Q: The target is a bacterial acyl-CoA thioesterase, or possibly one domain of it: MWKDQLENARETEFSVRYAETDAMGVVHHANYLIYFEEGRSQYMRDLGSDYALVEASGYRLPVTEAKLRYIGSMRYGERVRIRTRIGENRSRRVTFLYDVINPQTGTIVATGLTRHIWTNAAGRVTRVPESWTELFG

The starting design is a 93-residue minibinder: GDDDDVEVSYEVQKLPPPNVYGVFVTHRERGGPPSWTNYVKIPLPDEDYEDLDEDEIKDALRERLEDLFEELSDEQIEEIVDRIVEAYREDNQ

In silico complex, binder last:
């Protein structure tokens, strides 16, 4: 199970933006959450879904919790690669796992996770949409 | 003190939806770079602030933060609670 999910990781790549860095040009640690969001959005698109389509169906997937582990740093002008995969996928909750990679050095500079709960548009907890269950098996 | 090797810092941010706050708790060795962060998103009611007992809000926040961040001291928890309530009050004035 977990090996199959690891094999289904998806990657996206973009440049560190000036707005994400402090006065010394280093990515502020809180801004890794923005990178995680970009990674999971691309993960969903690669599997034939889209947050916009999920929301149009009346579902929301808010983040409730995140954990980040910092190993190195990123600076303005560098490329960043986000590798995203599913960690846990439960009837009302899903966890995404992330590796933040500097493609120029080949090193992982951070890892993390986000935990989410399925809700309707009014914010009430719901079961996972059936279309989502079909994506993850 | 006993924990001279480890520093714990925290940050409270307003998030784009009104009345939603992010709480970051970051650990590092003293003088070093950050090693890890826990983050929790905390929504508070969008309506009826004037009908809510502020002390009840503080009590609920305190209990929730104590459960989520077991390593924080009572003093640190109270400081985070105060920052969230101050931001919430400003959002609803």
């Amino acid at each position: 199970m977990w090996k199959d999910q690891l094999e289904n990781a998806r990657e996206t790549e973009f440049s560190v933006r000036y707005a994400e860095t402090d006065a010394m040009g280093v990515v502020h640690h809180a801004n890794y959450l923005i990178y995680f969001e970009e990674g999971r959005s691309q993960y969903m698109r690669d599997l034939g879904s889209d947050y916009a389509l999920v929301e149009a169906s009346g579902y929301r997937l808010p983040v409730t919790e995140a954990k980040l582990r910092y190993i190195g740093s990123m600076r303005y002008g560098e490329r960043v690669r986000i590798r995203t995969r599913i960690g846990e996928n439960r009837s009302r909750r899903v966890t995404f796992l992330y590796d933040v990679i500097n493609p120029q050095t080949g090193t992982i500079v951070a890892t993390g996770l986000t935990r989410h709960i399925w809700t309707n548009a009014a914010g009430r907890v719901t079961r996972v949409p059936e279309s989502w269950t079909e994506l993850f098996g | 003190g006993d924990d001279d090797d480890v520093e714990v810092s925290y940050e409270v941010q307003k998030l784009p939806p009104p009345n939603v706050y992010g709480v970051f708790v970051t650990h590092r060795e003293r003088g070093g770079p950050p090693s890890w962060t826990n983050y929790v998103k905390i929504p508070l009611p969008d309506e009826d602030y004037e009908d809510l007992d502020e002390d009840e809000i503080k009590d609920a926040l305190r209990e929730r933060l104590e459960d989520l961040f077991e390593e924080l001291s009572d003093e640190q928890i109270e400081e985070i609670v105060d920052r969230i309530v101050e931001a919430y009050r400003e959002d609803n004035q």

Where do they meet?

A: The binder's third strand pairs with the target strand running from Thr64 to Tyr70. Backbone hydrogen bonds join binder Ser35, Thr37, Tyr39 and Lys41 to target Tyr70, Leu68, Ala66 and Thr64, respectively. Binder Phe24 and Tyr39 also lean on Leu33, in a target helix. All structures and outcomes here are computed: each verdict rests on a prediction model's interface score, not on an experiment.

Q: What does p.Val40Ala do? This third-strand valine only grazes target Thr64 and Glu65.

A: The variant ranks better and becomes the working design. Alanine grazes the same two residues, so the contacts do not explain the gain.

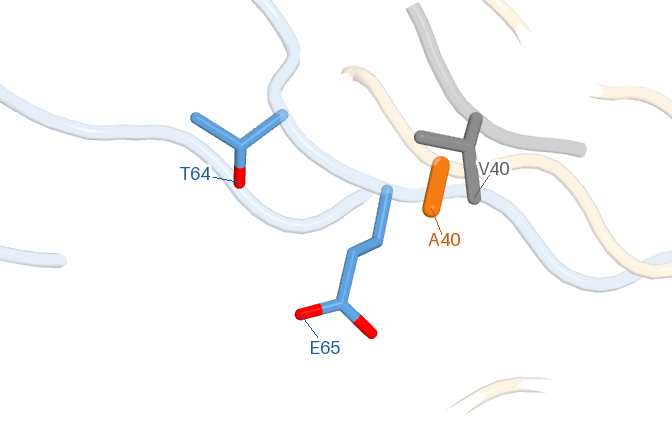
Binder p.Val40Ala beside target Thr64 and Glu65, with the old side chain in gray, the new one in orange and target residues in blue. These views use one predicted model apiece and draw its polar contacts as dashes; the discussion ignores those that don't recur across predictions.

Q: And p.Thr37Val/p.Tyr39Gln/p.Ala40Leu? Thr37 sits against target Leu68 and Tyr70 and hydrogen-bonds to the latter, Tyr39 covers Ala66, and Ala40 brushes Thr64 and Glu65.

A: Predicted affinity is far lower, and the model cannot place the binder reliably. Valine keeps threonine's shape without its hydroxyl, and glutamine has no ring. Either loss could matter, but the three changes cannot be separated.

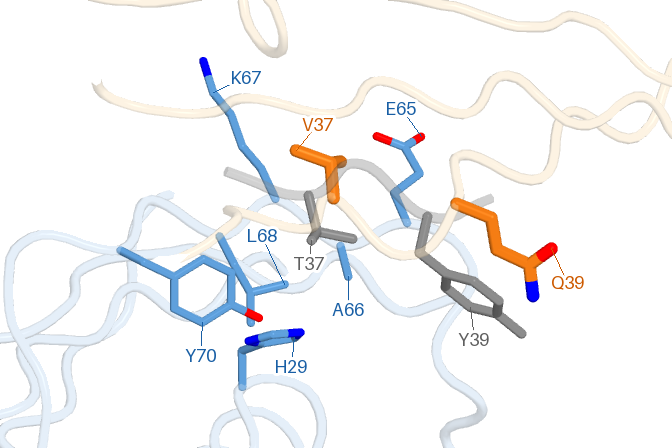
Binder p.Thr37Val/p.Tyr39Gln with target His29, Glu65, Ala66, Lys67, Leu68 and Tyr70.

Q: What about p.Ala40Val/p.Leu68Gly? Ala40 has only its light contacts, while the binder's own Leu68, in its first helix, rests on target Glu65.

A: It ranks worse, with no dependable pose. It undoes the earlier gain at position 40, and glycine may also loosen the helix while removing the side chain that meets Glu65.

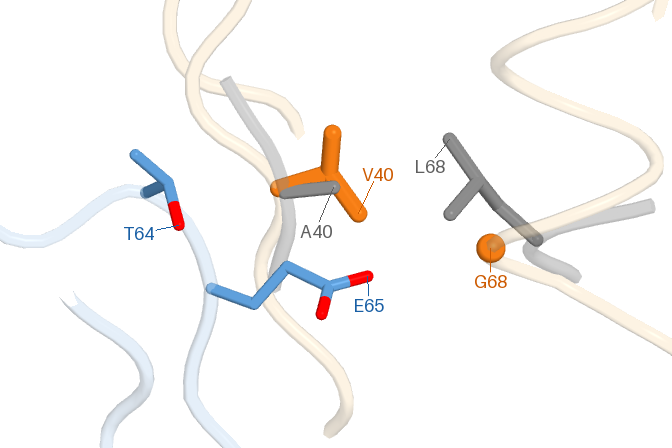
Binder p.Ala40Val/p.Leu68Gly with target Thr64 and Glu65.

Q: How does p.Thr26Tyr/p.Ser35Trp/p.Thr37Asn fare? Thr26, in the second strand, skims target His29. Ser35 pairs with the Tyr70 backbone, and Thr37 engages Leu68 and Tyr70.

A: By the score it is far inferior, and its placement is uncertain. Two large rings may crowd the site, and asparagine suits a strand less well than threonine, though no single change can be blamed.

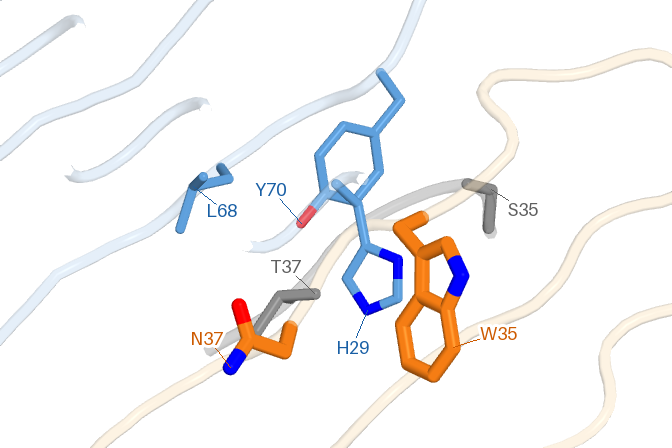
Binder p.Ser35Trp/p.Thr37Asn, overlaid on the earlier design's pose, with target His29, Leu68 and Tyr70.

Q: Take p.His27Gly/p.Leu68Arg. Second-strand His27 has no lasting contact with the target, and binder Leu68 lies against Glu65.

A: This is predicted to boost binding greatly, and both changes enter the working design. Gly27 stays clear of the target, while Arg68 just reaches Glu65. A positive charge plausibly suits that acidic neighbor, but no salt bridge appears, and Gly27 could contribute through the fold.

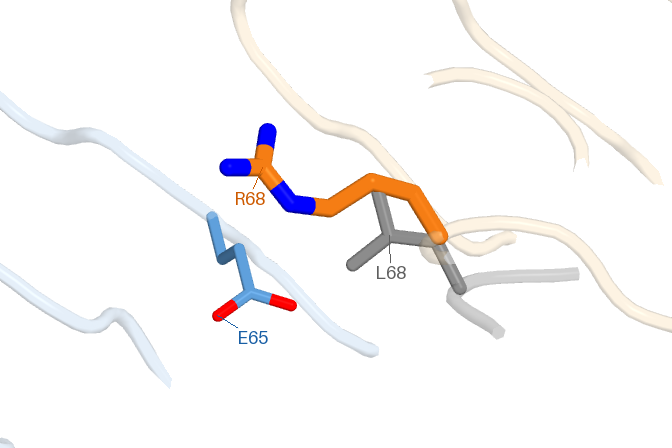
Binder p.Leu68Arg with target Glu65.

Q: What happens with p.Arg28Gln/p.Asn38Tyr/p.Tyr39Gly? Arg28 makes no steady contact, Asn38 brushes target Ala66 and Lys67, and Tyr39 lies over Glu65 and Ala66.

A: Predicted affinity is lower. Tyr38 hydrogen-bonds to Glu65 and packs against it and Lys67, while Gln28 stays out of contact. Gly39 keeps only the backbone bond to Ala66. The new ring probably fails to make up for the lost one, and glycine may weaken the strand.

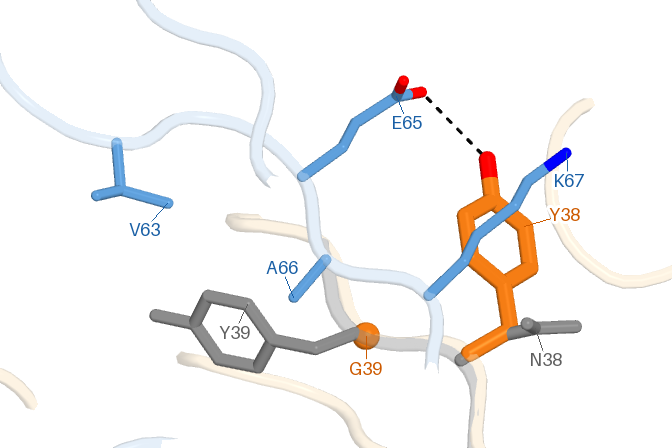
Binder p.Asn38Tyr/p.Tyr39Gly with target Val63, Glu65, Ala66 and Lys67.

Q: And p.Pro34Val? The proline, in the loop before the third strand, nestles against target His29 and Tyr70.

A: It ranks about the same and is not kept. Valine meets the same two rings, suggesting that either compact nonpolar side chain serves.

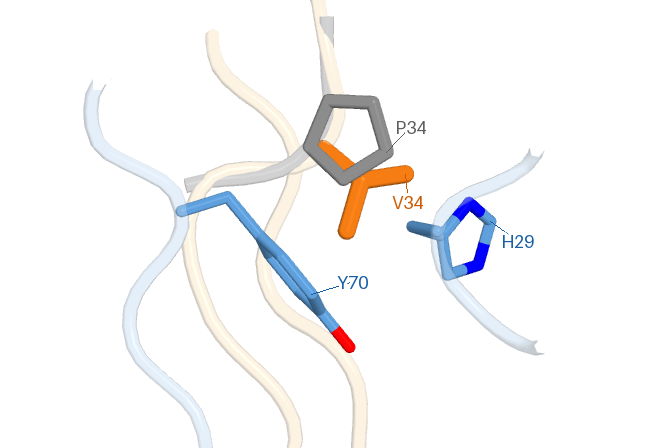
Binder p.Pro34Val with target His29 and Tyr70.

Q: What of p.Pro34Val/p.Ser35Leu/p.Lys41Ser? Pro34 touches target His29 and Tyr70, and Ser35 pairs with Tyr70. Lys41 pairs with Thr64, and also lies against Val63 and hydrogen-bonds to its backbone.

A: The variant is superior by the score, so all three carry forward. Val34 and Leu35 keep their predecessors' contacts. Ser41 retains only the Thr64 pairing, and binder Tyr39 now reaches Val63, perhaps using room the lysine vacates. Since valine alone makes no difference, the gain probably involves Leu35, Ser41 or the combination.

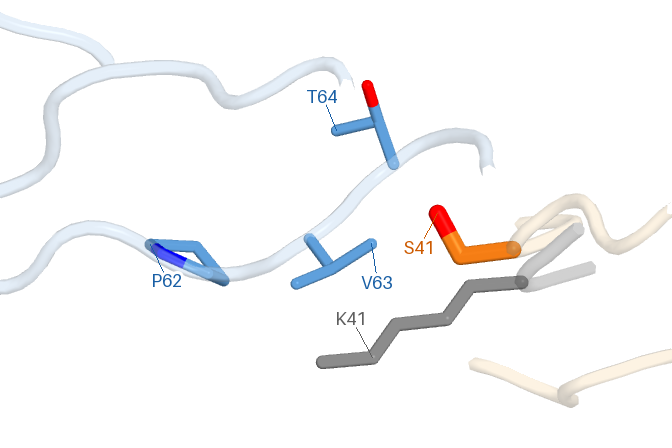
Binder p.Lys41Ser with target Pro62, Val63 and Thr64.

Q: How about p.Ala40Leu, where alanine still only skirts target Thr64 and Glu65?

A: Predicted affinity is essentially unchanged, and alanine stays. Leucine makes the same slight contacts, and binder Ser41 settles against Thr64. As a larger residue is tolerated, size alone seems not to explain alanine's earlier advantage over valine.

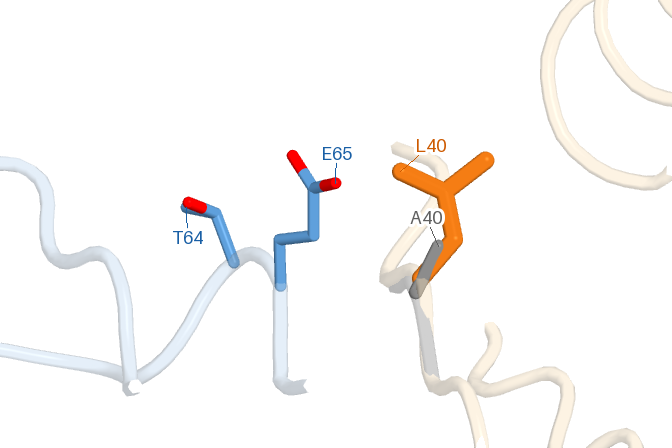
Binder p.Ala40Leu with target Thr64 and Glu65.

Q: And p.Asp59Ala/p.Glu86Ala? These sit in the binder's first and second helices, neither in steady contact with the target.

A: The variant is level by the score and is set aside. The alanines make no contact either, so these two negative charges appear to matter little to the interface.

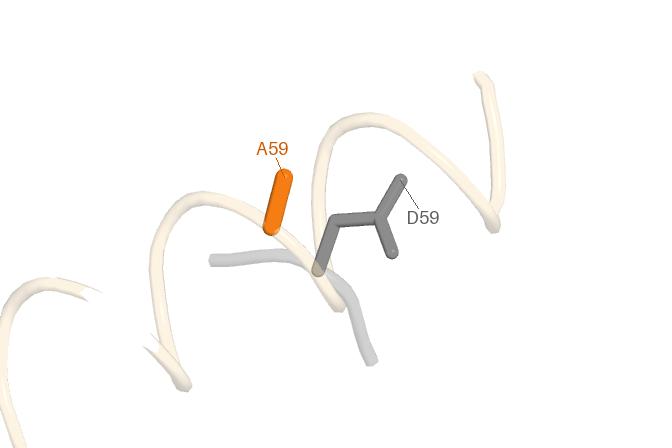
Binder p.Asp59Ala, with no target residue near enough to draw.

Q: What does p.Tyr39Lys/p.Ser41Asp do? Tyr39 now spans target Val63, Glu65 and Ala66, and Ser41 pairs with Thr64.

A: It is predicted to diminish binding sharply. Both backbone bonds survive, Asp41 presses on Thr64, and binder Asn38 meets Lys67. But Lys39 has none of the ring's packing, and binder Thr37 stops packing against target Leu68. Lost nonpolar contact is a likely cause, and aspartate may also sit poorly near Glu65.

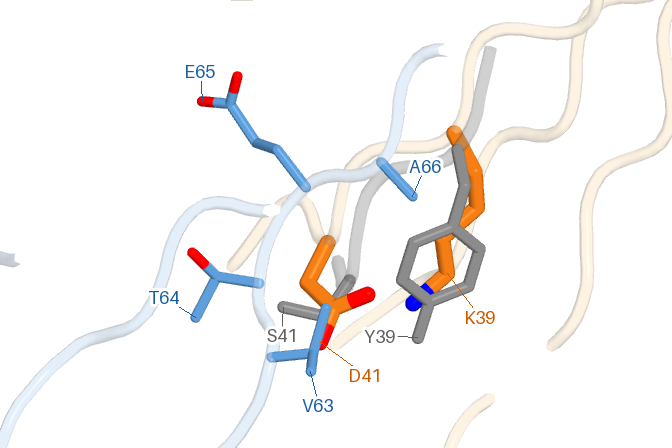
Binder p.Tyr39Lys/p.Ser41Asp with target Val63, Thr64, Glu65 and Ala66.

Q: Consider p.Tyr39Phe/p.Arg68Asp. Tyr39 covers that same patch, and binder Arg68 lightly touches target Glu65.

A: This ranks far worse, and no trustworthy pose emerges. Phenylalanine keeps the ring, so suspicion falls on placing a negative charge near Glu65. The missing tyrosine hydroxyl cannot be ruled out, however.

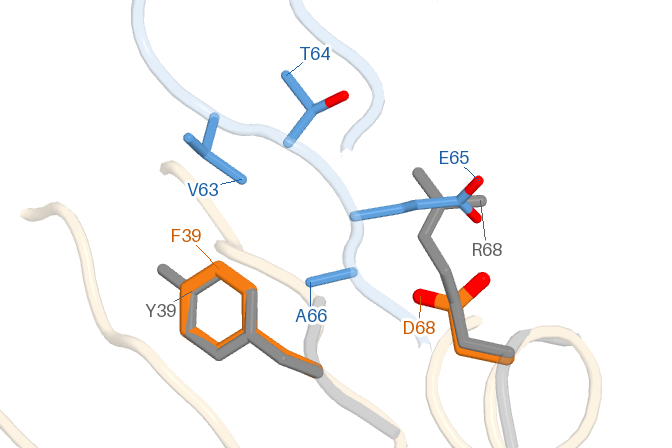
Binder p.Tyr39Phe/p.Arg68Asp, overlaid on the earlier design's pose, with target Val63, Thr64, Glu65 and Ala66.

Q: And p.Val34Glu/p.Ser41Gly? Val34 rests on target His29 and Tyr70, and Ser41 has its backbone bond to Thr64.

A: It is inferior by the score. Glu34 stays against Tyr70 but trades packing on His29 for a hydrogen bond, and Gly41 keeps the Thr64 pairing. The new bond may not repay the cost of drawing a charge out of water, or glycine may make the strand too flexible.

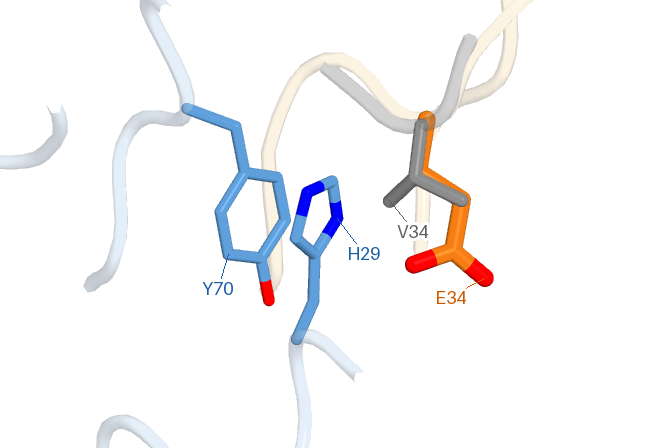
Binder p.Val34Glu with target His29 and Tyr70.

Q: What about p.Asn38Thr? In the working design, this asparagine hydrogen-bonds to target Arg69.

A: The ranking hardly moves, and Asn38 remains. Threonine gives up that bond and leans on Lys67 instead, so the two contacts may be of similar worth.

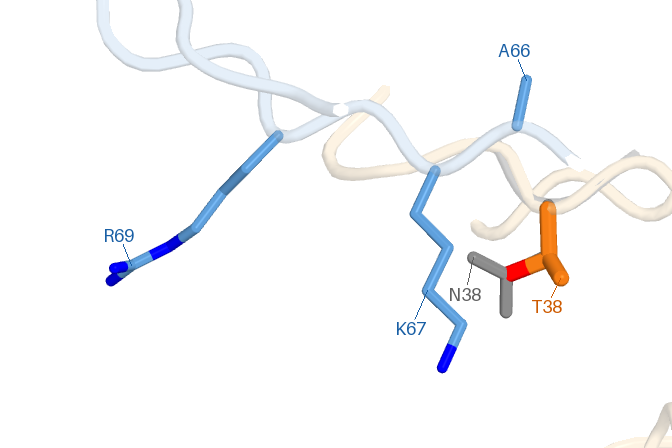
Binder p.Asn38Thr with target Ala66, Lys67 and Arg69.

Q: How does p.Glu50Ala do? This loop glutamate has no regular contact with the target.

A: Predicted affinity stays about where it is, and the change is dropped. Alanine is likewise out of contact, so the interface probably does not sense the difference.

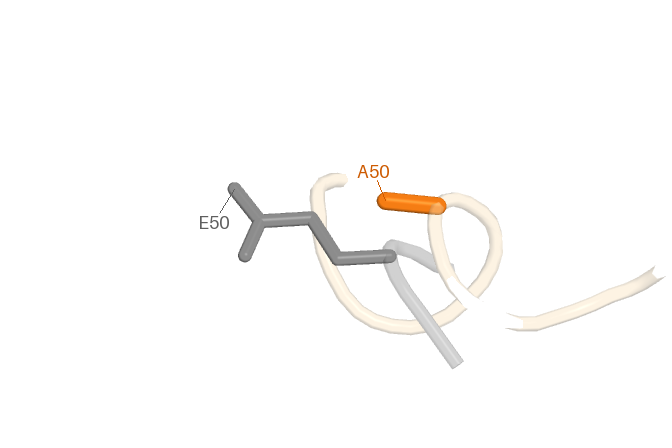
Binder p.Glu50Ala, with no target residue close enough to show.

Q: And p.Tyr39Gln/p.Ala40Leu/p.Glu70Pro? Tyr39 covers target Val63, Glu65 and Ala66, Ala40 grazes Thr64 and Glu65, and binder Glu70 sits in a loop without steady contact.

A: The variant is predicted to diminish binding. Gln39 holds only Ala66, Leu40 packs against Glu65, and Pro70 stays clear. Binder Asn38 and Ser41 gain packing on Lys67 and Thr64, but Thr37 loses it on target Leu68, and binder Arg68 nears the like-charged target Arg115. Leu40 alone is neutral, which points toward the missing ring, though proline could also distort its loop.

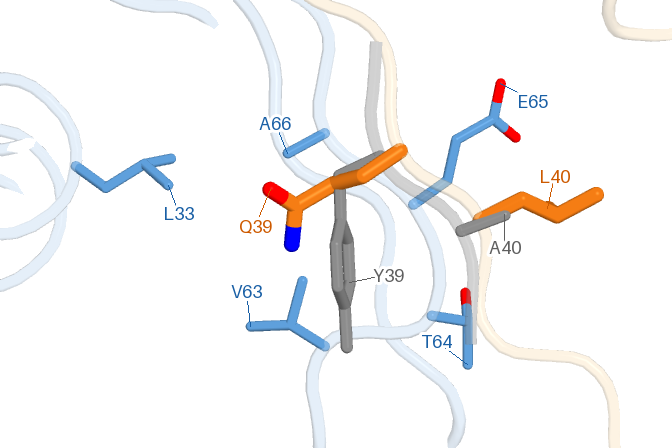
Binder p.Tyr39Gln/p.Ala40Leu with target Leu33, Val63, Thr64, Glu65 and Ala66.

Q: What of p.Gln13Arg, in the binder's first strand, where glutamine has no lasting target contact?

A: It ranks on a par with the working design and is not adopted. Arginine finds no partner either, suggesting that added positive charge does little at this spot.

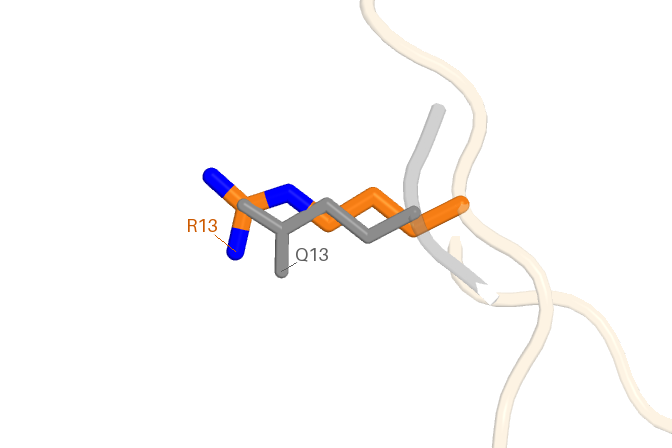
Binder p.Gln13Arg, with no target residue within drawing range.

Q: And p.Val34Pro/p.Leu35Ala/p.Tyr39His? Val34 meets target His29 and Tyr70, Leu35 pairs with Tyr70, and Tyr39 lies across Val63, Glu65 and Ala66.

A: Predicted affinity is much lower. Pro34 and Ala35 preserve the earlier contacts, but His39 keeps only its backbone bond. Binder Asn38 gains packing on Lys67, while Thr37 again loses it on target Leu68. Histidine's smaller, more polar ring seems a poor substitute, although losing Leu35 may add to the cost.

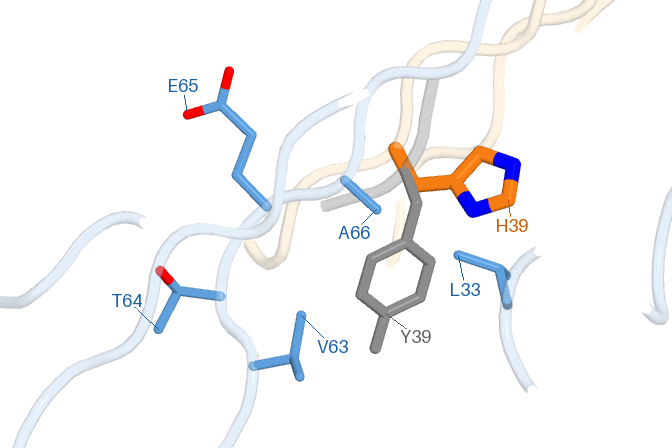
Binder p.Tyr39His with target Leu33, Val63, Thr64, Glu65 and Ala66.

Q: Which design comes out best overall?

A: The one carrying p.His27Gly/p.Pro34Val/p.Ser35Leu/p.Val40Ala/p.Lys41Ser/p.Leu68Arg. It ranks far better than the start, and its interface is predicted with confidence.

Its sequence is: GDDDDVEVSYEVQKLPPPNVYGVFVTGRERGGPVLWTNYASIPLPDEDYEDLDEDEIKDALRERLEDRFEELSDEQIEEIVDRIVEAYREDNQ

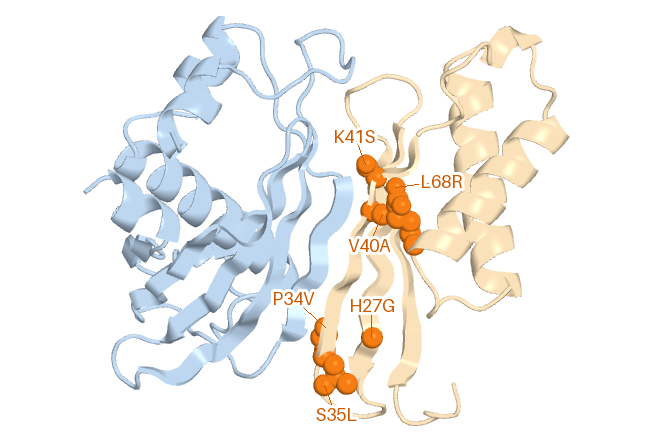
The whole final complex, with the target pale blue, the binder pale orange and side chains that differ from the start as orange spheres.

Q: So what does this target want from a binder?

A: The predictions favor a strand whose positions 35, 37, 39 and 41 pair with the backbone of target Tyr70, Leu68, Ala66 and Thr64. Pairing alone seems insufficient, since several poorer variants keep it. They favor threonine at 37, packing against target Leu68 and Tyr70 and hydrogen-bonding to the latter, and tyrosine at 39, covering Val63, Glu65 and Ala66. Every variant replacing either ranks worse, though always with other changes alongside.

Around that core, they favor a compact nonpolar residue at 34 against His29 and Tyr70, leucine at 35 together with serine at 41, and arginine at binder position 68 near Glu65, a gain shared with Gly27. Position 40 takes alanine or leucine, and 38 takes asparagine or threonine. Binder Phe24 and Trp36 rest on target Leu33 and Arg69, but their importance is untested.

On the evidence of combined changes, the predictions argue against acidic residues at binder positions 34, 41 and 68, glycine in the pairing strand or at 68, and giving up the packing of Thr37 or Tyr39 for contacts nearby.